The target is a LysR-family regulatory helix-turn-helix protein from Oxalobacteraceae.

Target sequence: MDTKWVEDFICLADTRSFSRSASARHSSQSAFSRRIQSLETWLGTELVDRSSMPPTLTPAGRHFHGIAINLVKQLNQFRNGLGNE

Starting nanobody, numbered sequentially along the chain: QVQLVESGGGLVQTGGSLRLSCAASGRINDDYSMGWFRQAPGKEREFVSSISLLLGWTFYANSVKGRFTISRDNAKNTVYLQMNSLKAEDTAVYYCAARDVTIPLDDGGEEDYYWGQGTQVTVSS

Predicted starting complex, target first:
Amino acid sequence: MDTKWVEDFICLADTRSFSRSASARHSSQSAFSRRIQSLETWLGTELVDRSSMPPTLTPAGRHFHGIAINLVKQLNQFRNGLGNE
Amino acid sequence: QVQLVESGGGLVQTGGSLRLSCAASGRINDDYSMGWFRQAPGKEREFVSSISLLLGWTFYANSVKGRFTISRDNAKNTVYLQMNSLKAEDTAVYYCAARDVTIPLDDGGEEDYYWGQGTQVTVSS
């Protein structure tokens, strides 16, 4: 698992667009989609329902989104706290 | 409660530039993304650009990529949209928007946004 995949997923959840997310992540759409699939494979569940247009999050995707946001927030809080400790 | 105030719209010739500003008041923190949507007459509101305050990432619609740049002044709770190489198709009311990214985005998701009142951008040939 690569932390870049978590960031890719947050980006997709924010835009609901593979195209816009791939552009923001400086990636081709096919490479971006493969990284999302790699995260899903590693977690053992689908996070994105690709059958709808625009794509939506599965129930697992909604749950993981909260986890992903909290992970990034905790890392940022640690980084910001270094100046105070 | 979040209030958003846009400024910087106006009339400009094709190829010209404008810089929009959006000042946020109220409780804006790293849990928000801020950005811009636009609405031309008779069309649906469309995404233009946003910046994630949490990760600092910038997002652009394909139609504006390379011409528009979003930025943030960390000290002032203000985001800017630098619009270069303007085209007639960029004519629209531009709305500042903010969203709490910790809340999952639902279908139709506009209820999750705070919206400004809009600023008109008109690009004449």

All structures and outcomes here are computed rather than measured, with each design judged at its predicted interface.

## Step 1: L105Y

The swap puts tyrosine in place of Leu105 in the binder's CDR3. The starting design, our first parent, cannot be placed reliably on the target, so the leucine's contacts are unknown. The variant is a poorer predicted binder and is dropped. Its placement is also uncertain, leaving no contacts to explain why.

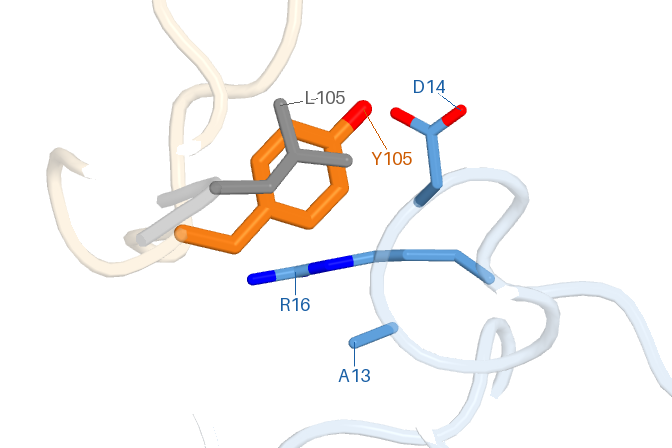
L105Y near target Ala13, Asp14 and Arg16, with the old side chain gray, the new one orange and target residues blue. Here and below, any dashes link polar atoms that lie close in one sampled model; the description keeps to bonds found in a majority of the models.

## Step 2: P104D

Next door in CDR3, Pro104, whose partners are likewise unknown, becomes a negatively charged aspartate. This too gives a poorer predicted binder, so the parent stays. There is still no dependable complex to interpret.

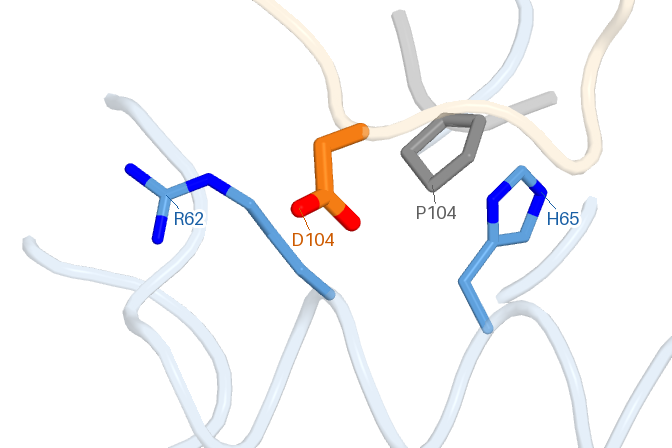
P104D beside target Arg62 and His65.

## Step 3: S52H/T58F

Two small polar CDR2 residues with no assignable contacts, Ser52 and Thr58, give way to rings. The result is a better predicted binder and becomes the parent.

A credible pose now emerges: His52 rests against target Asp14, while Phe58 only grazes target Ala24. The histidine's fuller contact suggests that it matters more, but neither swap is tested alone.

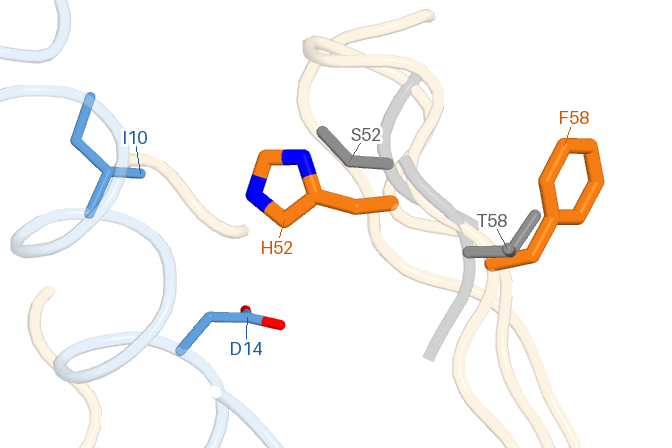
S52H/T58F with target Ile10 and Asp14.

## Step 4: L105I

Binder Leu105, now lying against target Arg16, becomes its isomer isoleucine. Predicted binding is essentially unchanged, and the parent keeps leucine. Ile105 meets the same arginine, so this contact seems indifferent to where the side chain branches.

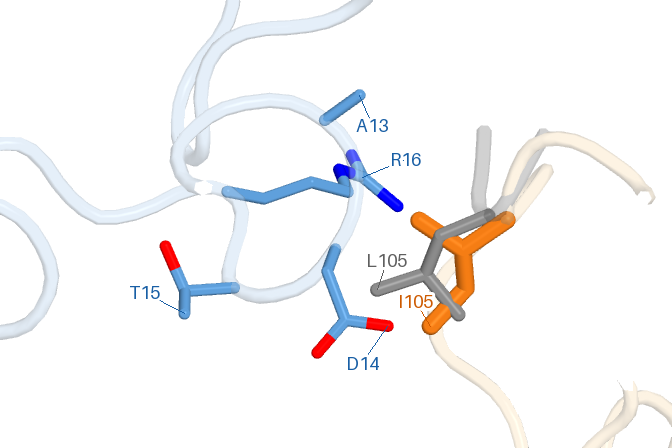
L105I alongside target Ala13, Asp14, Thr15 and Arg16.

## Step 5: W57V/P104L

In CDR2, Trp57 covers target Glu7, Ile10, Cys11 and Arg25; in CDR3, Pro104 contacts target His65. Swapping them for valine and leucine, respectively, makes a better predicted binder, and both are carried forward.

Val57 sits against target Cys11 and Ala24, while Leu104 reaches target Leu57 and Arg62 as well as His65. Binder Leu54 also gains contact with target Val72, and binder Leu55 with target Glu7. Removing the bulky tryptophan may let CDR2 settle against the target's helices, and Leu104 may bury more nonpolar surface. The two contributions cannot be separated.

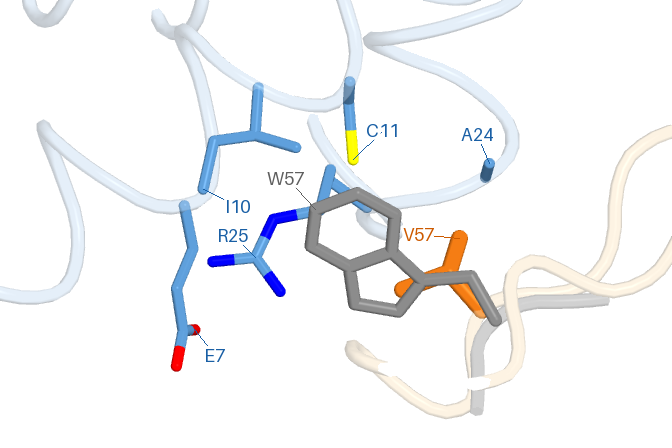
W57V among target Glu7, Ile10, Cys11, Ala24 and Arg25.

## Step 6: D106Q

Asp106 in CDR3 forms salt bridges with target Arg16 and Arg62, and glutamine removes its charge. The variant is a comparable predicted binder, so the parent stands.

Gln106 only brushes Arg16, and binder Asp107 loses its bridge to Arg62, but the backbone of binder Leu105 gains a hydrogen bond to Arg16. That bond may compensate. Salt bridges can also be worth less than they appear, since charged groups give up water to pair.

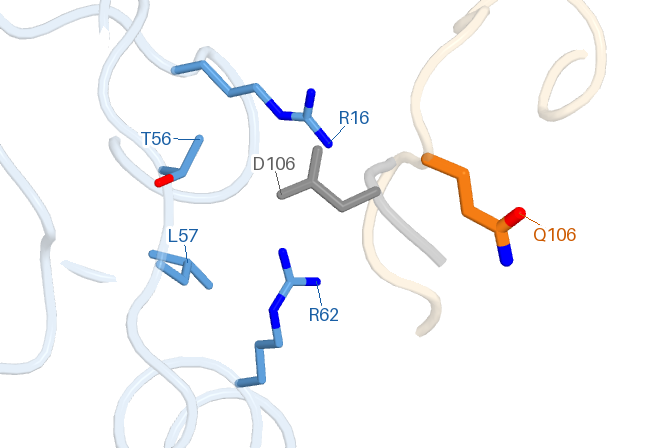
D106Q with target Arg16, Thr56, Leu57 and Arg62.

## Step 7: L55N/D106E

CDR2's Leu55, nestled against target Glu7, Ile10 and Val72, becomes polar asparagine. Asp106, bridging target Arg16 and Arg62, lengthens to glutamate. This is a far poorer predicted binder and is discarded.

No reliable pose remains. Because position 106 tolerates glutamine, the loss of hydrophobic Leu55 is the likelier cause, although glutamate is not tested separately.

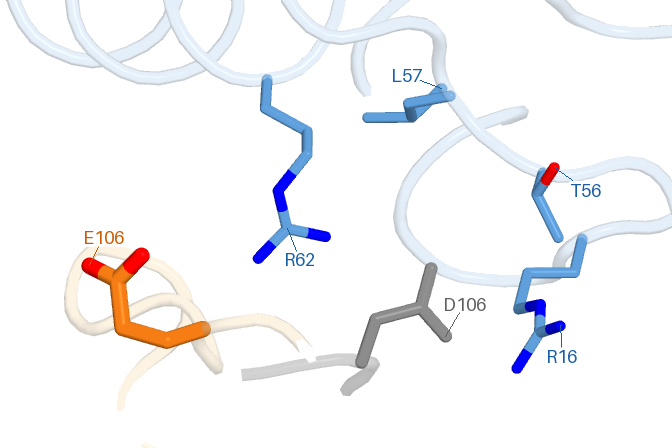
D106E, laid onto the parent's pose, near target Arg16, Thr56, Leu57 and Arg62.

## Step 8: V57I

Binder Val57 touches target Cys11 and Ala24, and isoleucine enlarges it by one carbon. A poorer predicted binder results, so valine stays.

Ile57 keeps both partners and adds target Arg25, while binder Leu55 picks up Cys11. However, binder Phe47 and Phe59 both lose contact with target Arg20. The added bulk may shift the neighboring surface, so a local gain need not help the whole interface.

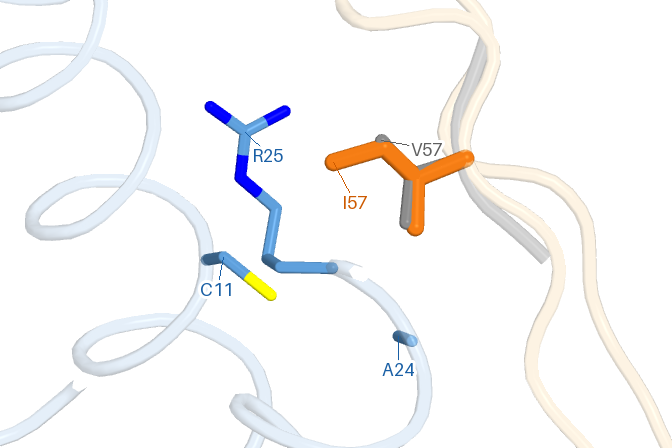
V57I beside target Cys11, Ala24 and Arg25.

## Step 9: L54P

Proline replaces CDR2's Leu54, which lies along a target helix at Ile69, Val72 and Lys73. The variant is a poorer predicted binder and is set aside.

Pro54 trades that packing for a backbone hydrogen bond to target Asn76. Target Cys11 gains binder Leu55 but loses Val57, and target Arg20 loses binder Phe47 and Phe59. The new bond probably cannot repay the lost hydrophobic contact, and proline may also constrain the loop.

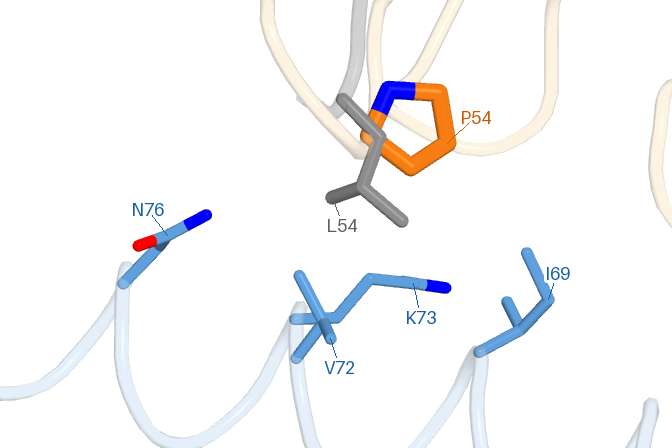
L54P with target Ile69, Val72, Lys73 and Asn76.

## Step 10: L55A/D106R

Binder Leu55, on target Glu7, Ile10 and Val72, shrinks to alanine, while Asp106, paired with target Arg16 and Arg62, reverses its charge. Together they make a far poorer predicted binder, and neither is kept.

The complex is too uncertain to yield contacts. Alanine could leave a hydrophobic patch uncovered, and Arg106 could repel the target's arginines; either or both may be responsible.

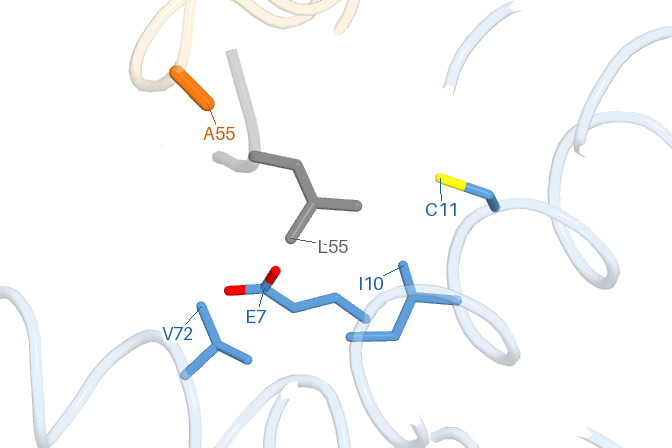
L55A, laid onto the parent's pose, near target Glu7, Ile10, Cys11 and Val72.

## Step 11: D106G

Glycine removes the side chain with which binder Asp106 bridges target Arg16 and Arg62. Predicted binding stays about level, and the parent is retained.

As with glutamine, the new residue only skims Arg16, binder Asp107 loses Arg62, and the Leu105 backbone gains a hydrogen bond to Arg16. Two very different replacements now suggest that the Asp106 side chain is dispensable.

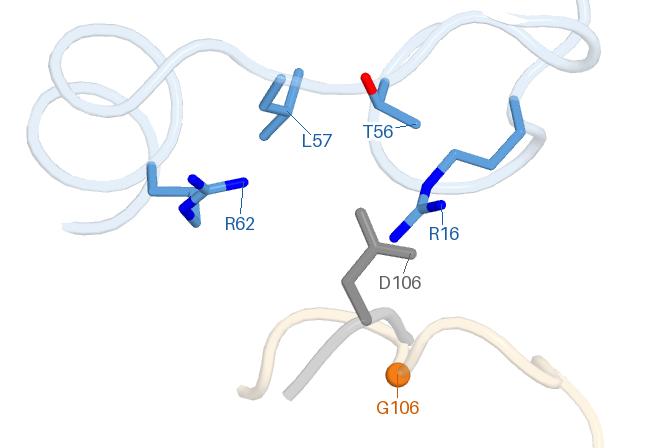
D106G near target Arg16, Thr56, Leu57 and Arg62.

## Step 12: L55M/L105N

Flexible methionine replaces binder Leu55, which contacts target Glu7, Ile10 and Val72. Asparagine replaces Leu105, which in this parent lightly touches target Asp14. The pair yields a poorer predicted binder and is dropped.

Met55 keeps Glu7 and Ile10 but exchanges Val72 for target Cys11, and Asn105 just reaches target Arg16. Binder Asp107 trades its bridge to target Arg62 for a backbone hydrogen bond to Arg16. The setback is milder than with asparagine or alanine at 55, consistent with a preference for hydrophobic bulk, though a second swap complicates every comparison.

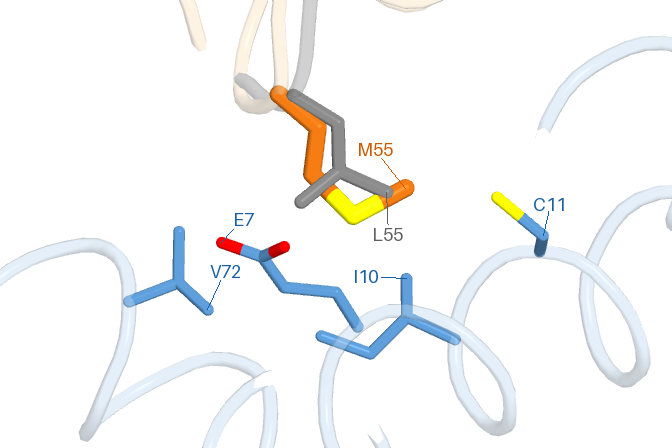
L55M among target Glu7, Ile10, Cys11 and Val72.

## Step 13: F59W/L104T

CDR2's Phe59, set among target Cys11, Thr15, Arg20 and Ala24, grows to tryptophan. CDR3's Leu104, against target Leu57, Arg62 and His65, becomes threonine. The outcome is a far poorer predicted binder, leaving the parent in place.

The variant has no trustworthy placement. Tryptophan may crowd its site, or the shorter, more polar threonine may cover too little surface.

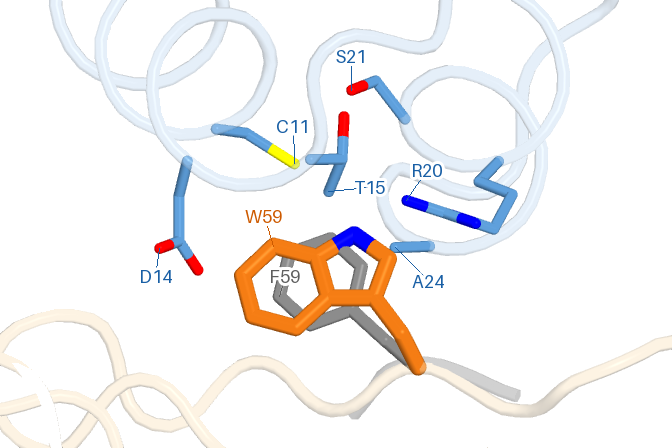
F59W with target Cys11, Asp14, Thr15, Arg20, Ser21 and Ala24.

## Step 14: L105Y

Binder Leu105, in marginal contact with target Asp14, again becomes tyrosine. This time the variant is a better predicted binder and takes over as parent.

Tyr105 lies against target Arg16, which also gains a salt bridge from binder Glu110. Target Cys11 passes from binder Val57 to Leu55, and binder Phe47 and Phe59 release target Arg20, so that loss alone is unlikely to explain steps 8 and 9. An aromatic ring suits arginine's flat, charged end. The same swap hurts in step 1, suggesting that it pays off only once the intervening swaps have positioned the loop.

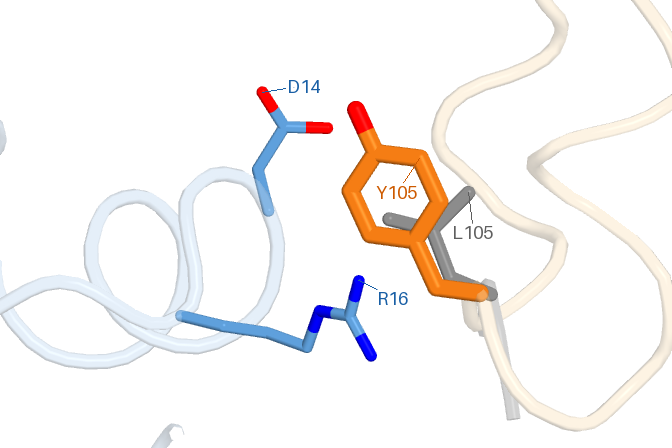
L105Y beside target Asp14 and Arg16.

## Step 15: V57W/T102G

Binder Val57, now resting on target Ala24, reverts to tryptophan. CDR3's Thr102, at the fringe of target His65 and Ile69, becomes glycine. This makes a far poorer predicted binder, and both swaps are discarded.

The pose is no longer dependable. Crowding at 57 would agree with steps 5 and 8, but glycine might also loosen CDR3.

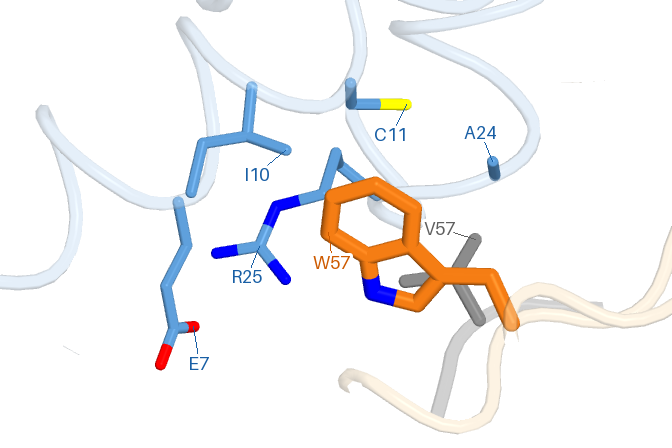
V57W among target Glu7, Ile10, Cys11, Ala24 and Arg25.

## Step 16: E111G

Glu111 in CDR3 has no persistent partner on the target. Swapping it for glycine gives a poorer predicted binder, so glutamate remains.

Gly111 has no steady partner either, yet the loop's contacts change. Binder Tyr105 and Glu110 lose target Arg16, and Asp107 loses target Arg62. In exchange, binder Arg99 hydrogen-bonds to the backbone of target Asp14, Thr102 settles on target Ile69, and Asp106 gains a backbone hydrogen bond to Arg16. Glu111 may therefore act indirectly, by maintaining the loop's shape.

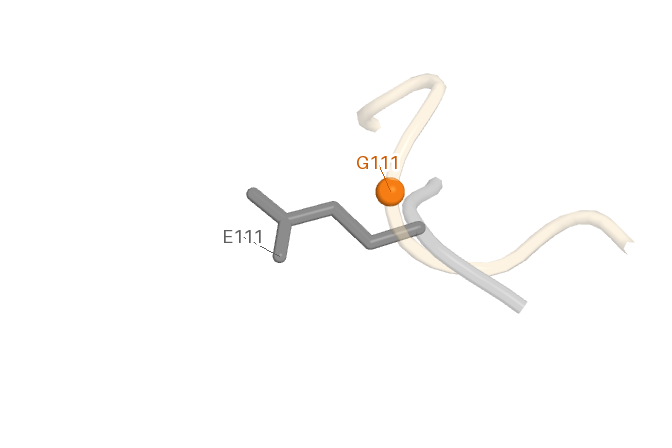
E111G, with no target residue close enough to be drawn.

## The final design

The best design comes from step 14 and carries S52H/W57V/T58F/P104L/L105Y. It is a far better predicted binder than the start, with moderate confidence in its modelled interface.

Final sequence: QVQLVESGGGLVQTGGSLRLSCAASGRINDDYSMGWFRQAPGKEREFVSSIHLLLGVFFYANSVKGRFTISRDNAKNTVYLQMNSLKAEDTAVYYCAARDVTILYDDGGEEDYYWGQGTQVTVSS

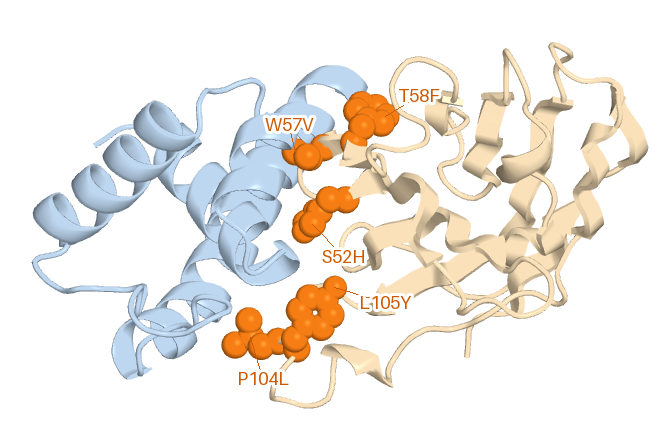
The final complex, with the target pale blue, the binder pale orange and side chains that differ from the start as orange spheres.

## What this target wants

The predictions favor a largely hydrophobic CDR2 against the target's helices. Binder Leu54 covers target Ile69, Val72 and Lys73; Leu55 covers target Glu7, Ile10 and Cys11; and Phe59 meets target Cys11, Thr15 and Ala24. A compact Val57 fits against target Ala24, and His52 lies on target Asp14.

In CDR3, they favor leucine at 104, against target Leu57, Arg62 and His65, and, with the other swaps in place, tyrosine at 105 against target Arg16. Complementary charges add to this packing: binder Asp106 and Asp107 pair with target Arg62, Glu110 with target Arg16, and Arg99 with target Asp14. Elsewhere, CDR1's Asp31 bridges to target Lys73, and framework Lys65 hydrogen-bonds to target Ser23. Of these charged binder residues only Asp106 is varied, and it tolerates glutamine or glycine.

The predictions argue against extra bulk at 57, proline at 54 and glycine at 111. Less certainly, since the evidence comes from paired swaps, they discourage small or polar residues at 55 and 104, tryptophan at 59, glycine at 102 and a positive charge at 106.